Nanobody variants against the S4 domain of a pseudouridine synthase

A tryptophan, the only one in the target, sat in a loop next to an aspartate and near a helix bearing lysine, glutamine and isoleucine side chains. The target was the S4 RNA-binding domain of ribosomal small subunit pseudouridine synthase A from Vibrio parahaemolyticus serotype O3:K6, and the binder was a 126-residue nanobody.

Target sequence: MRLDKYLCDALGATRKQATKIIKSGEVLVDGEVQKSGSFKVPEGGVVEWDGREVGAPGPRYIMLYKP

Starting nanobody: EVQLLESGGGLVQAGDSLRLSCAASGRTSIIFDIGWFRQAPGKEREFVAAIDWIDGSTYYADSVKGRFTISRDNAKNTVYLQMNSLKPEDTAIYYCAALGIGSDDDAPDQENYSYWGQGTQVTVSS

Predicted structure:
Amino acid sequence: MRLDKYLCDALGATRKQATKIIKSGEVLVDGEVQKSGSFKVPEGGVVEWDGREVGAPGPRYIMLYKP
Amino acid sequence: EVQLLESGGGLVQAGDSLRLSCAASGRTSIIFDIGWFRQAPGKEREFVAAIDWIDGSTYYADSVKGRFTISRDNAKNTVYLQMNSLKPEDTAIYYCAALGIGSDDDAPDQENYSYWGQGTQVTVSS
């Protein structure tokens, strides 16, 4: 998945906003700064912005129970 | 959490100048645009000016174009509104507001602004 689309999905950002965030040099993928929106985020890759991990979009299986 | 704090309002005479400040704090990295809106008694809140937080592009309402100037100091997380040649019709509460993630910045619609300050009163006497 392209890094710019990843941020749109994970943050709810517009395409313009995602591009500005990436070009600022504040986005890390697996600990490395990425400044290209076309960068392909690896499956299971860790994307960080603003000192926080930003979540991968998509379905996750969750065990649900209430105490 | 983004917090906005306006300052610089007051009572001035027609023809005077006044500078408003809007200081942003908290998660300022999620701010993409800061704008000024104003509301006179008995009127709807209206757009005054906005500045893009990243590239510095500026936008003005027709009623203030040529008289007001918006600027920023990103080192201080602060936006300024320089108001020159003030008129009694500029009397209003002035609010600063920040455009959040996901909001469209192509139209200065107050519904697109997620964070709002408390407001500062500007009164222009004739």

All structures and binding changes here were computed by a predictive model, and none was measured. Numbering ran sequentially along each chain, without an antibody scheme. Each variant was made from the current lead, initially the starting nanobody.

With D55L in the binder's CDR2, predicted affinity for the target held about level. The replacement traded a negative charge for a hydrophobic side chain, but neither nanobody could be placed reliably on the target, so there were no contacts to compare. The starting design remained the current lead.

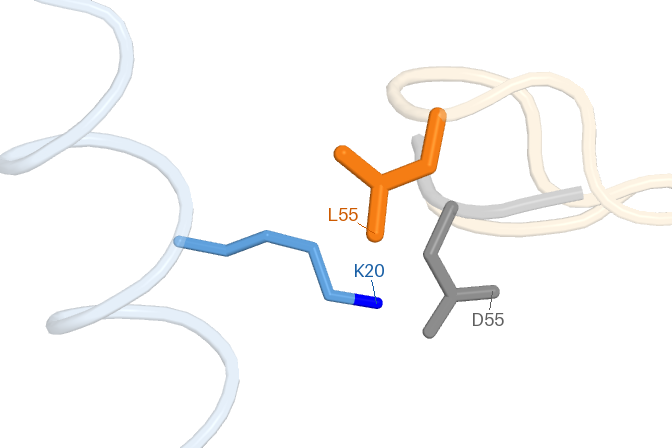
D55L near target K20, with the old side chain in gray, the new one in orange and the target in blue. Throughout, dashed lines are the polar contacts of just the one model drawn; the text follows the consensus of the predictions, so the two can differ.

The modelled interface for I34V/D52E/I54Y was better than that of the current lead, and a defined pose emerged. In CDR2, E52 formed a salt bridge with target K20, while Y54 lay against target I21, S24 and E26. V34, in CDR1, made no consistent contact. Glutamate's extra reach and tyrosine's broad, polar-tipped ring plausibly suited this partly charged surface, although no replacement was tested alone. All three were carried forward.

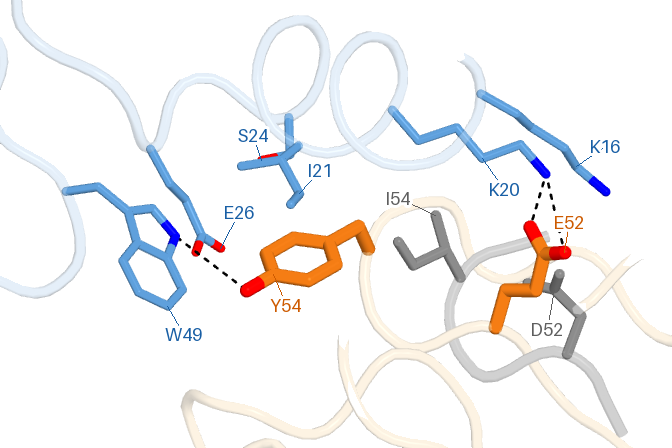
I54Y and D52E with target K16, K20, I21, S24, E26 and W49.

Comparing F32T/Y54H/G100S with the current lead, the predicted advantage went to the lead. Binder F32, in CDR1, had rested against target Q17 and K20, Y54 had covered the patch around target I21, and G100, in CDR3, had grazed Q17. The variant had no reliable pose. Reduced aromatic packing was a reasonable explanation, but the three effects could not be separated.

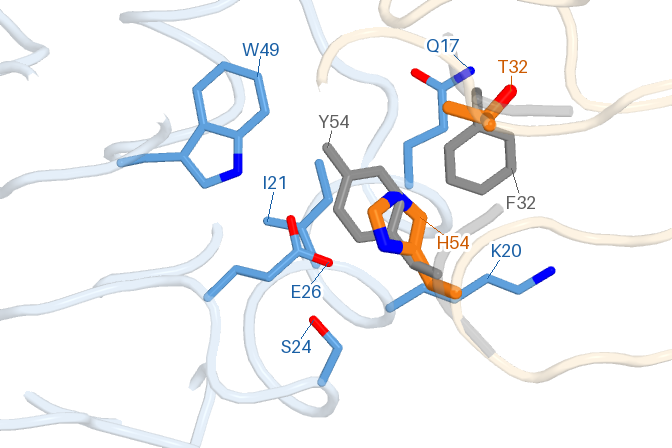
Y54H and F32T with target Q17, K20, I21, S24, E26 and W49.

The S29F variant was predicted to be a worse binder than the current lead. S29, in CDR1, had nestled against target W49 and D50 and hydrogen-bonded to D50. Phenylalanine offered that carboxylate no polar partner, which may explain why the placement became uncertain.

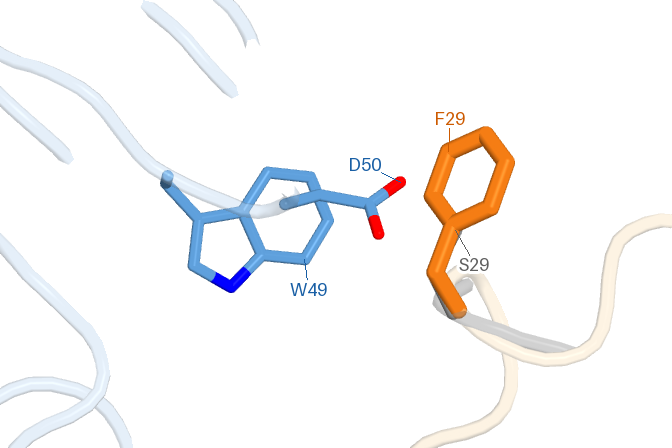
S29F laid onto the earlier design's pose, beside target W49 and D50.

The computed effect of D105E on binding was roughly neutral. D105, in CDR3, had only brushed target K16 and Q17. The longer glutamate packed against both and hydrogen-bonded to target T14 and Q17. These added contacts brought no clear gain, perhaps because ordering a flexible, well-hydrated side chain has its own cost. D105 was kept.

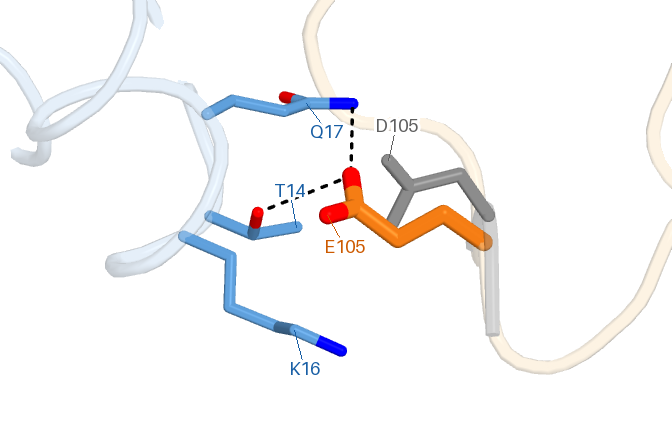
D105E with target T14, K16 and Q17.

With S29V/I101V, binding was expected to be severely compromised. Binder I101, in CDR3, had occupied a hydrophobic patch formed by target A13, I21 and W49. Valine shortened that side chain by a carbon, while the replacement at 29 removed the hydroxyl facing target D50. No dependable pose remained, and either loss could have contributed.

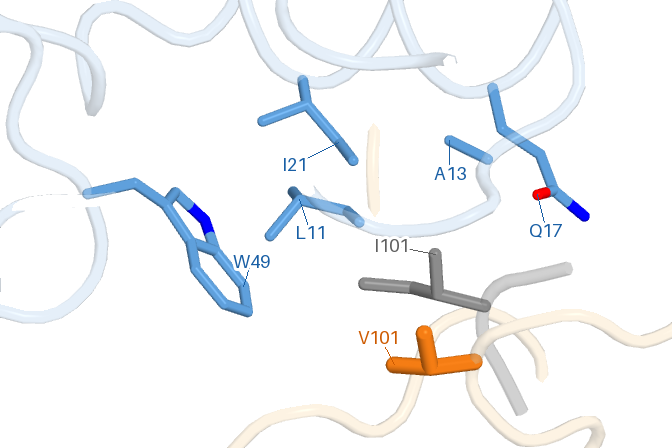
I101V superposed on the earlier design's pose, with target L11, A13, Q17, I21 and W49.

When F32G/Y54L went into the binder, predicted affinity fell sharply. Glycine removed the ring that had lain along target Q17 and K20, and leucine replaced the ring over target I21, S24 and E26. The complex was no longer well defined, consistent with a need for at least one of these aromatic surfaces against the helix.

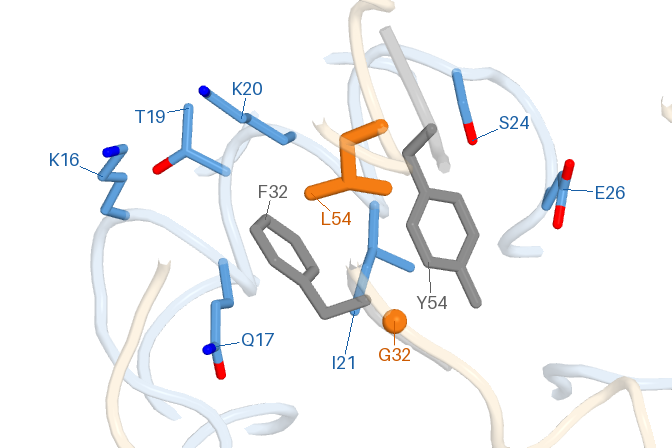
Y54L and F32G laid onto the earlier design's pose, with target residues including Q17, K20, I21, S24 and E26.

The interface modelled for F32D/G100Q was worse than that of the current lead. Aspartate put a short, charged group where F32 had packed on target Q17 and K20, and glutamine added a side chain where G100 had skimmed Q17. The pose became unreliable. Any attraction to the lysine apparently failed to compensate, though the share of each replacement was unknown.

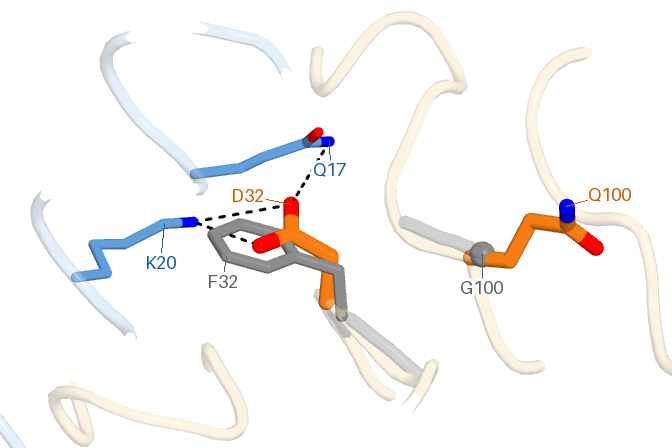
F32D and G100Q with target Q17 and K20.

Between E52D/W53L/Y54I and the current lead, the prediction favored the lead. The variant restored the starting residues at 52 and 54, shortening the acid that had reached target K20 and removing the ring beside target I21. Like the starting design, it could not be placed with confidence. Binder W53 had made no lasting contact, so the reversions were the likelier cause.

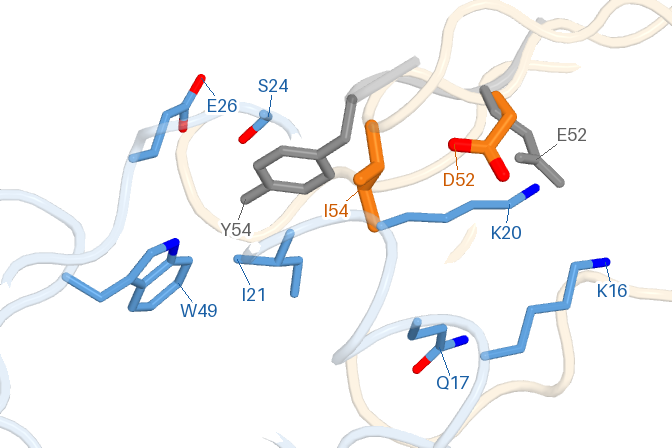
Y54I and E52D overlaid on the earlier design's pose, with target residues including K20, I21, S24 and E26.

The S29Y/D55T/G102D variant was computed to be a far worse binder than the current lead. In the lead, S29 hydrogen-bonded to target D50, D55 formed a salt bridge with target K20, and the backbone of G102, in CDR3, hydrogen-bonded to target Q17. The variant had no settled pose. The lost serine, the lost charge or a less flexible CDR3 backbone could each have mattered.

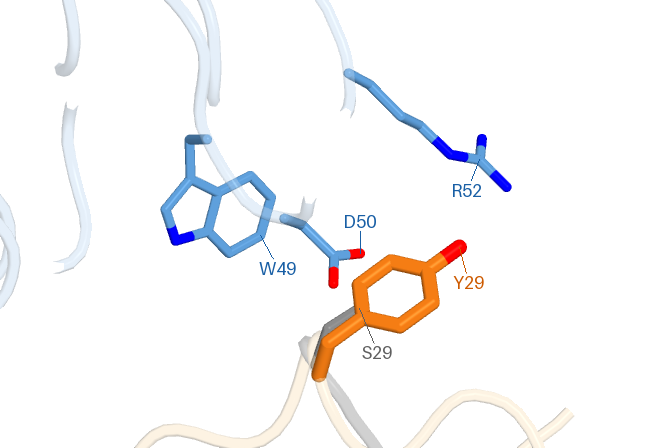
S29Y placed on the earlier design's pose, with target W49, D50 and R52.

The predicted effect of D33G/E52D/Y54I on binding was detrimental. D33, in CDR1, had not steadily touched the target, whereas E52 had paired with target K20 and Y54 had covered target I21, S24 and E26. The same two reversions again accompanied loss of a defined pose, strengthening the inference that one or both positions mattered.

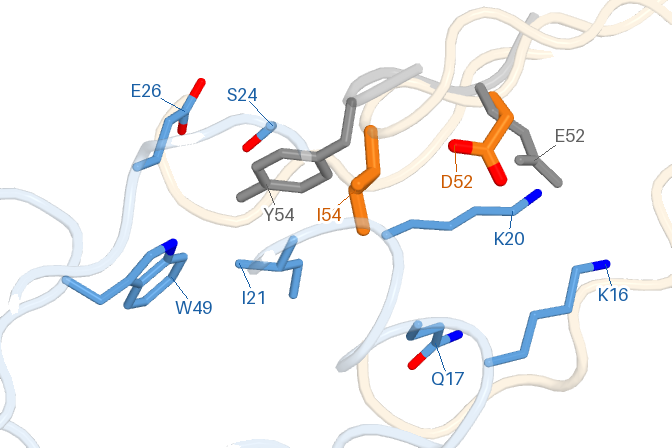
Y54I and E52D superposed on the earlier design's pose, with target K16, Q17, K20, I21, S24, E26 and W49.

Making D105Y was expected to compromise binding. Aspartate had made only glancing contact with target K16 and Q17, yet tyrosine left the placement uncertain. Since glutamate had been tolerated, this position may have preferred a negative charge near the lysine, or lacked room for a ring.

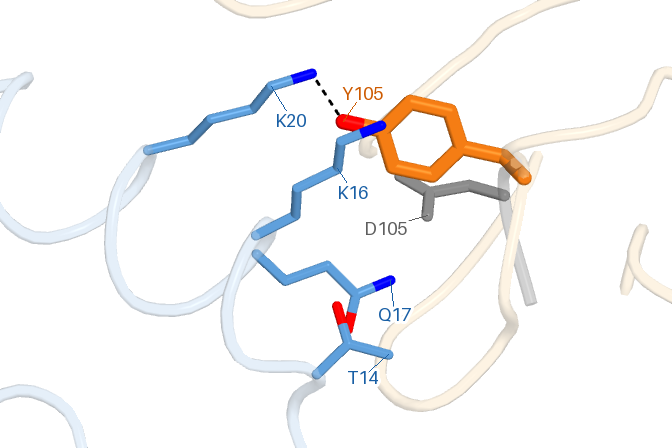
D105Y with target T14, K16, Q17 and K20.

Putting S29T/D55N/G102T into the binder lowered predicted affinity greatly. Threonine kept a hydroxyl at 29, which had faced target D50, but added a branch. Asparagine removed a charge that had paired with target K20, and threonine at 102 may have constrained the backbone that had met target Q17. With no trustworthy pose, these possibilities stayed unresolved.

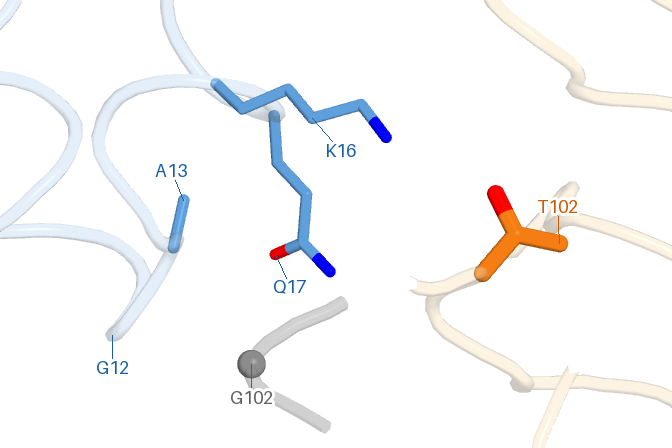
G102T laid onto the earlier design's pose, with target G12, A13, K16 and Q17.

For G100L, the modelled interface was far better than that of the current lead. Both glycine and leucine only grazed target Q17, so the contacts did not explain the gain. Leucine may have steadied CDR3 just before I101 and G102, by limiting backbone freedom or packing within the nanobody. This variant became the current lead.

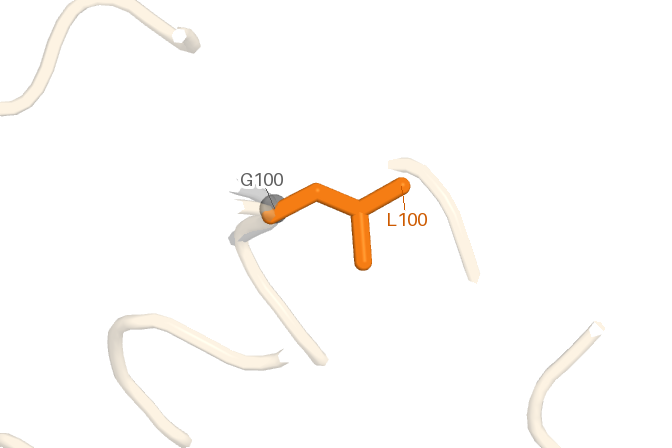
G100L, with no target residue close enough to be drawn.

Comparing D33L/W53L with the current lead, the predicted advantage went to the variant. Neither position had a persistent target contact before or after. The benefit was presumably indirect, perhaps through the positioning of neighboring binder residues F32, E52 and Y54, and could not be assigned to either leucine. Both were carried forward.

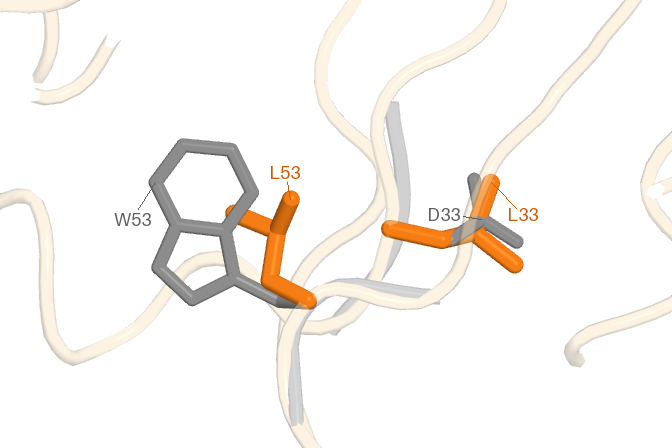
D33L and W53L, with no target residue within drawing distance.

The S103G variant was predicted to bind about as well as the current lead. This CDR3 position hydrogen-bonded to target Q17 through its backbone with either residue, suggesting that the serine side chain contributed little. S103 was retained.

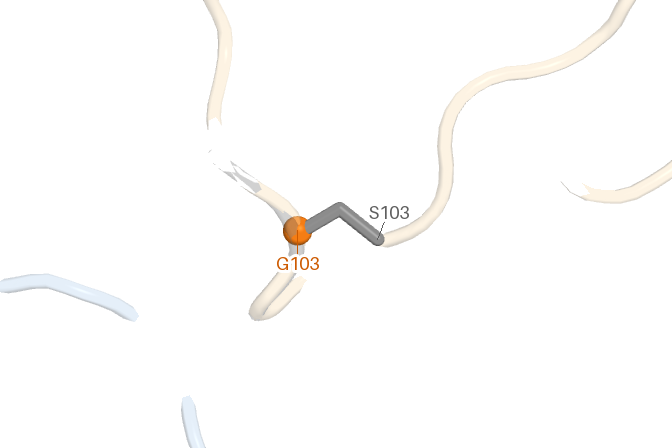
S103G, with no target residue near enough to appear.

The computed effect of F32I/D55N on binding was strongly detrimental. Both original residues had engaged target K20, F32 by packing along it and Q17, and D55 through packing and a salt bridge. The variant lacked a reliable pose. Keeping hydrophobicity at 32 and approximate shape at 55 was not enough, which pointed to the ring, the charge or both.

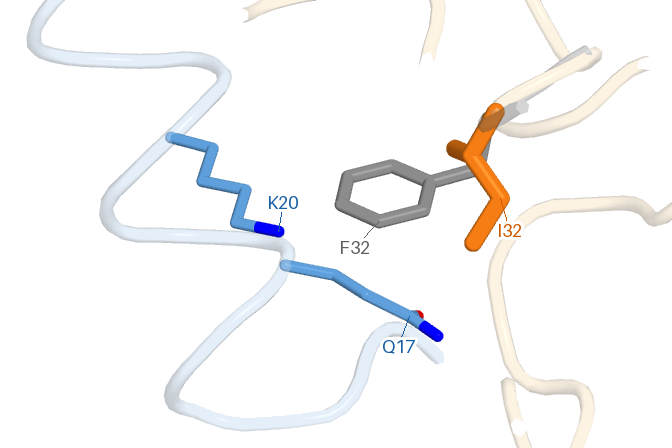
F32I with target Q17 and K20.

With S29R/Y59R/S103Y, binding was expected to be essentially unchanged. R29 still packed against target W49 and D50 and formed a salt bridge with D50, but binder R27 lost its own bridge to that residue, possibly an even trade. Position 29 could thus accept a large side chain that complemented the aspartate. In CDR2, R59 gave up the tyrosine's faint contact with target K20, while Y103 kept the backbone hydrogen bond to target Q17. The variant was not adopted.

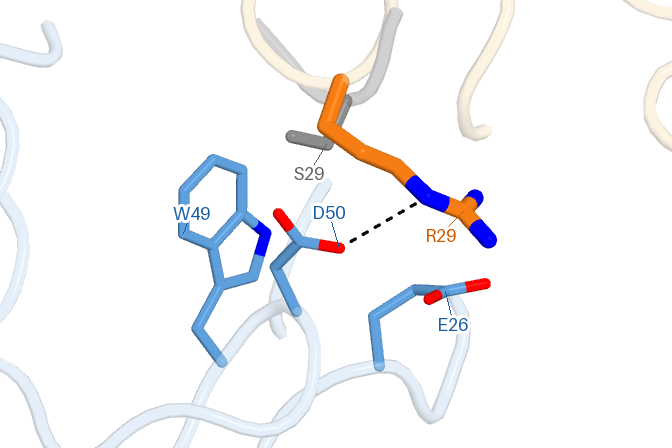
S29R with target E26, W49 and D50.

When F32I/D55Y/I101L was introduced, predicted affinity dropped steeply. The replacements removed the ring over target Q17 and K20, took away an acid paired with K20, and reshaped the side chain against target A13, I21 and W49. No clear pose survived. Leucine's different branching may have fitted that patch poorly, but F32I with loss of the D55 charge had already fared as badly.

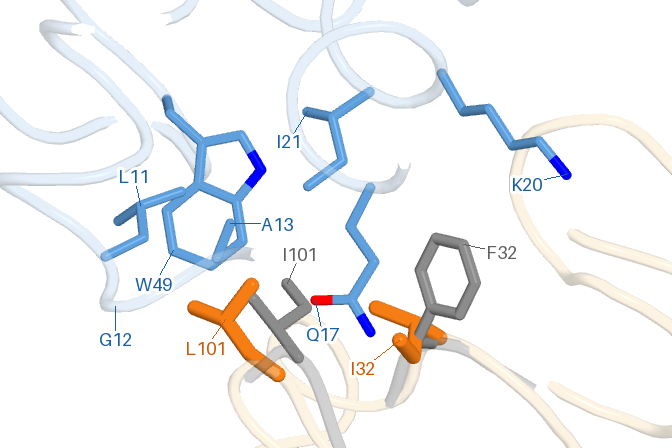
I101L and F32I overlaid on the earlier design's pose, with target residues including A13, Q17, K20, I21 and W49.

The best design overall carried D33L/I34V/D52E/W53L/I54Y/G100L. It was predicted to bind far better than the starting nanobody, with moderate confidence in the modelled interface.

Final nanobody: EVQLLESGGGLVQAGDSLRLSCAASGRTSIIFLVGWFRQAPGKEREFVAAIELYDGSTYYADSVKGRFTISRDNAKNTVYLQMNSLKPEDTAIYYCAALLIGSDDDAPDQENYSYWGQGTQVTVSS

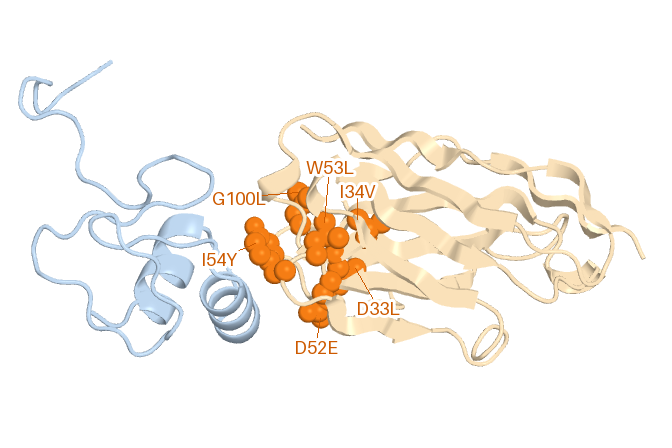
The whole final complex, with the target in pale blue, the binder in pale orange and side chains that differ from the start as orange spheres.

The predictions favored a binder that surrounded target K20 with two acids, E52 and D55, and laid aromatic rings along the helix. F32 covered target Q17 and K20, while Y54 covered target I21, S24 and E26 and, in the final model, hydrogen-bonded to target W49. Hydrophobic I101 met target A13, I21 and W49, and the backbones of G102 and S103 held target Q17, with varied side chains tolerated at 103. Target D50 was best served by a hydrogen-bond donor at 29, either serine supported by binder R27 or an arginine. Leucine was favored at 100, as was the leucine pair at 33 and 53, despite little or no direct contact.

The predictions disfavored phenylalanine at 29 and tyrosine at 105, each tested alone. On the less specific evidence of combined replacements, they also argued against giving up F32 or Y54, shortening E52, neutralizing D55, reshaping I101 or adding a side chain at G102.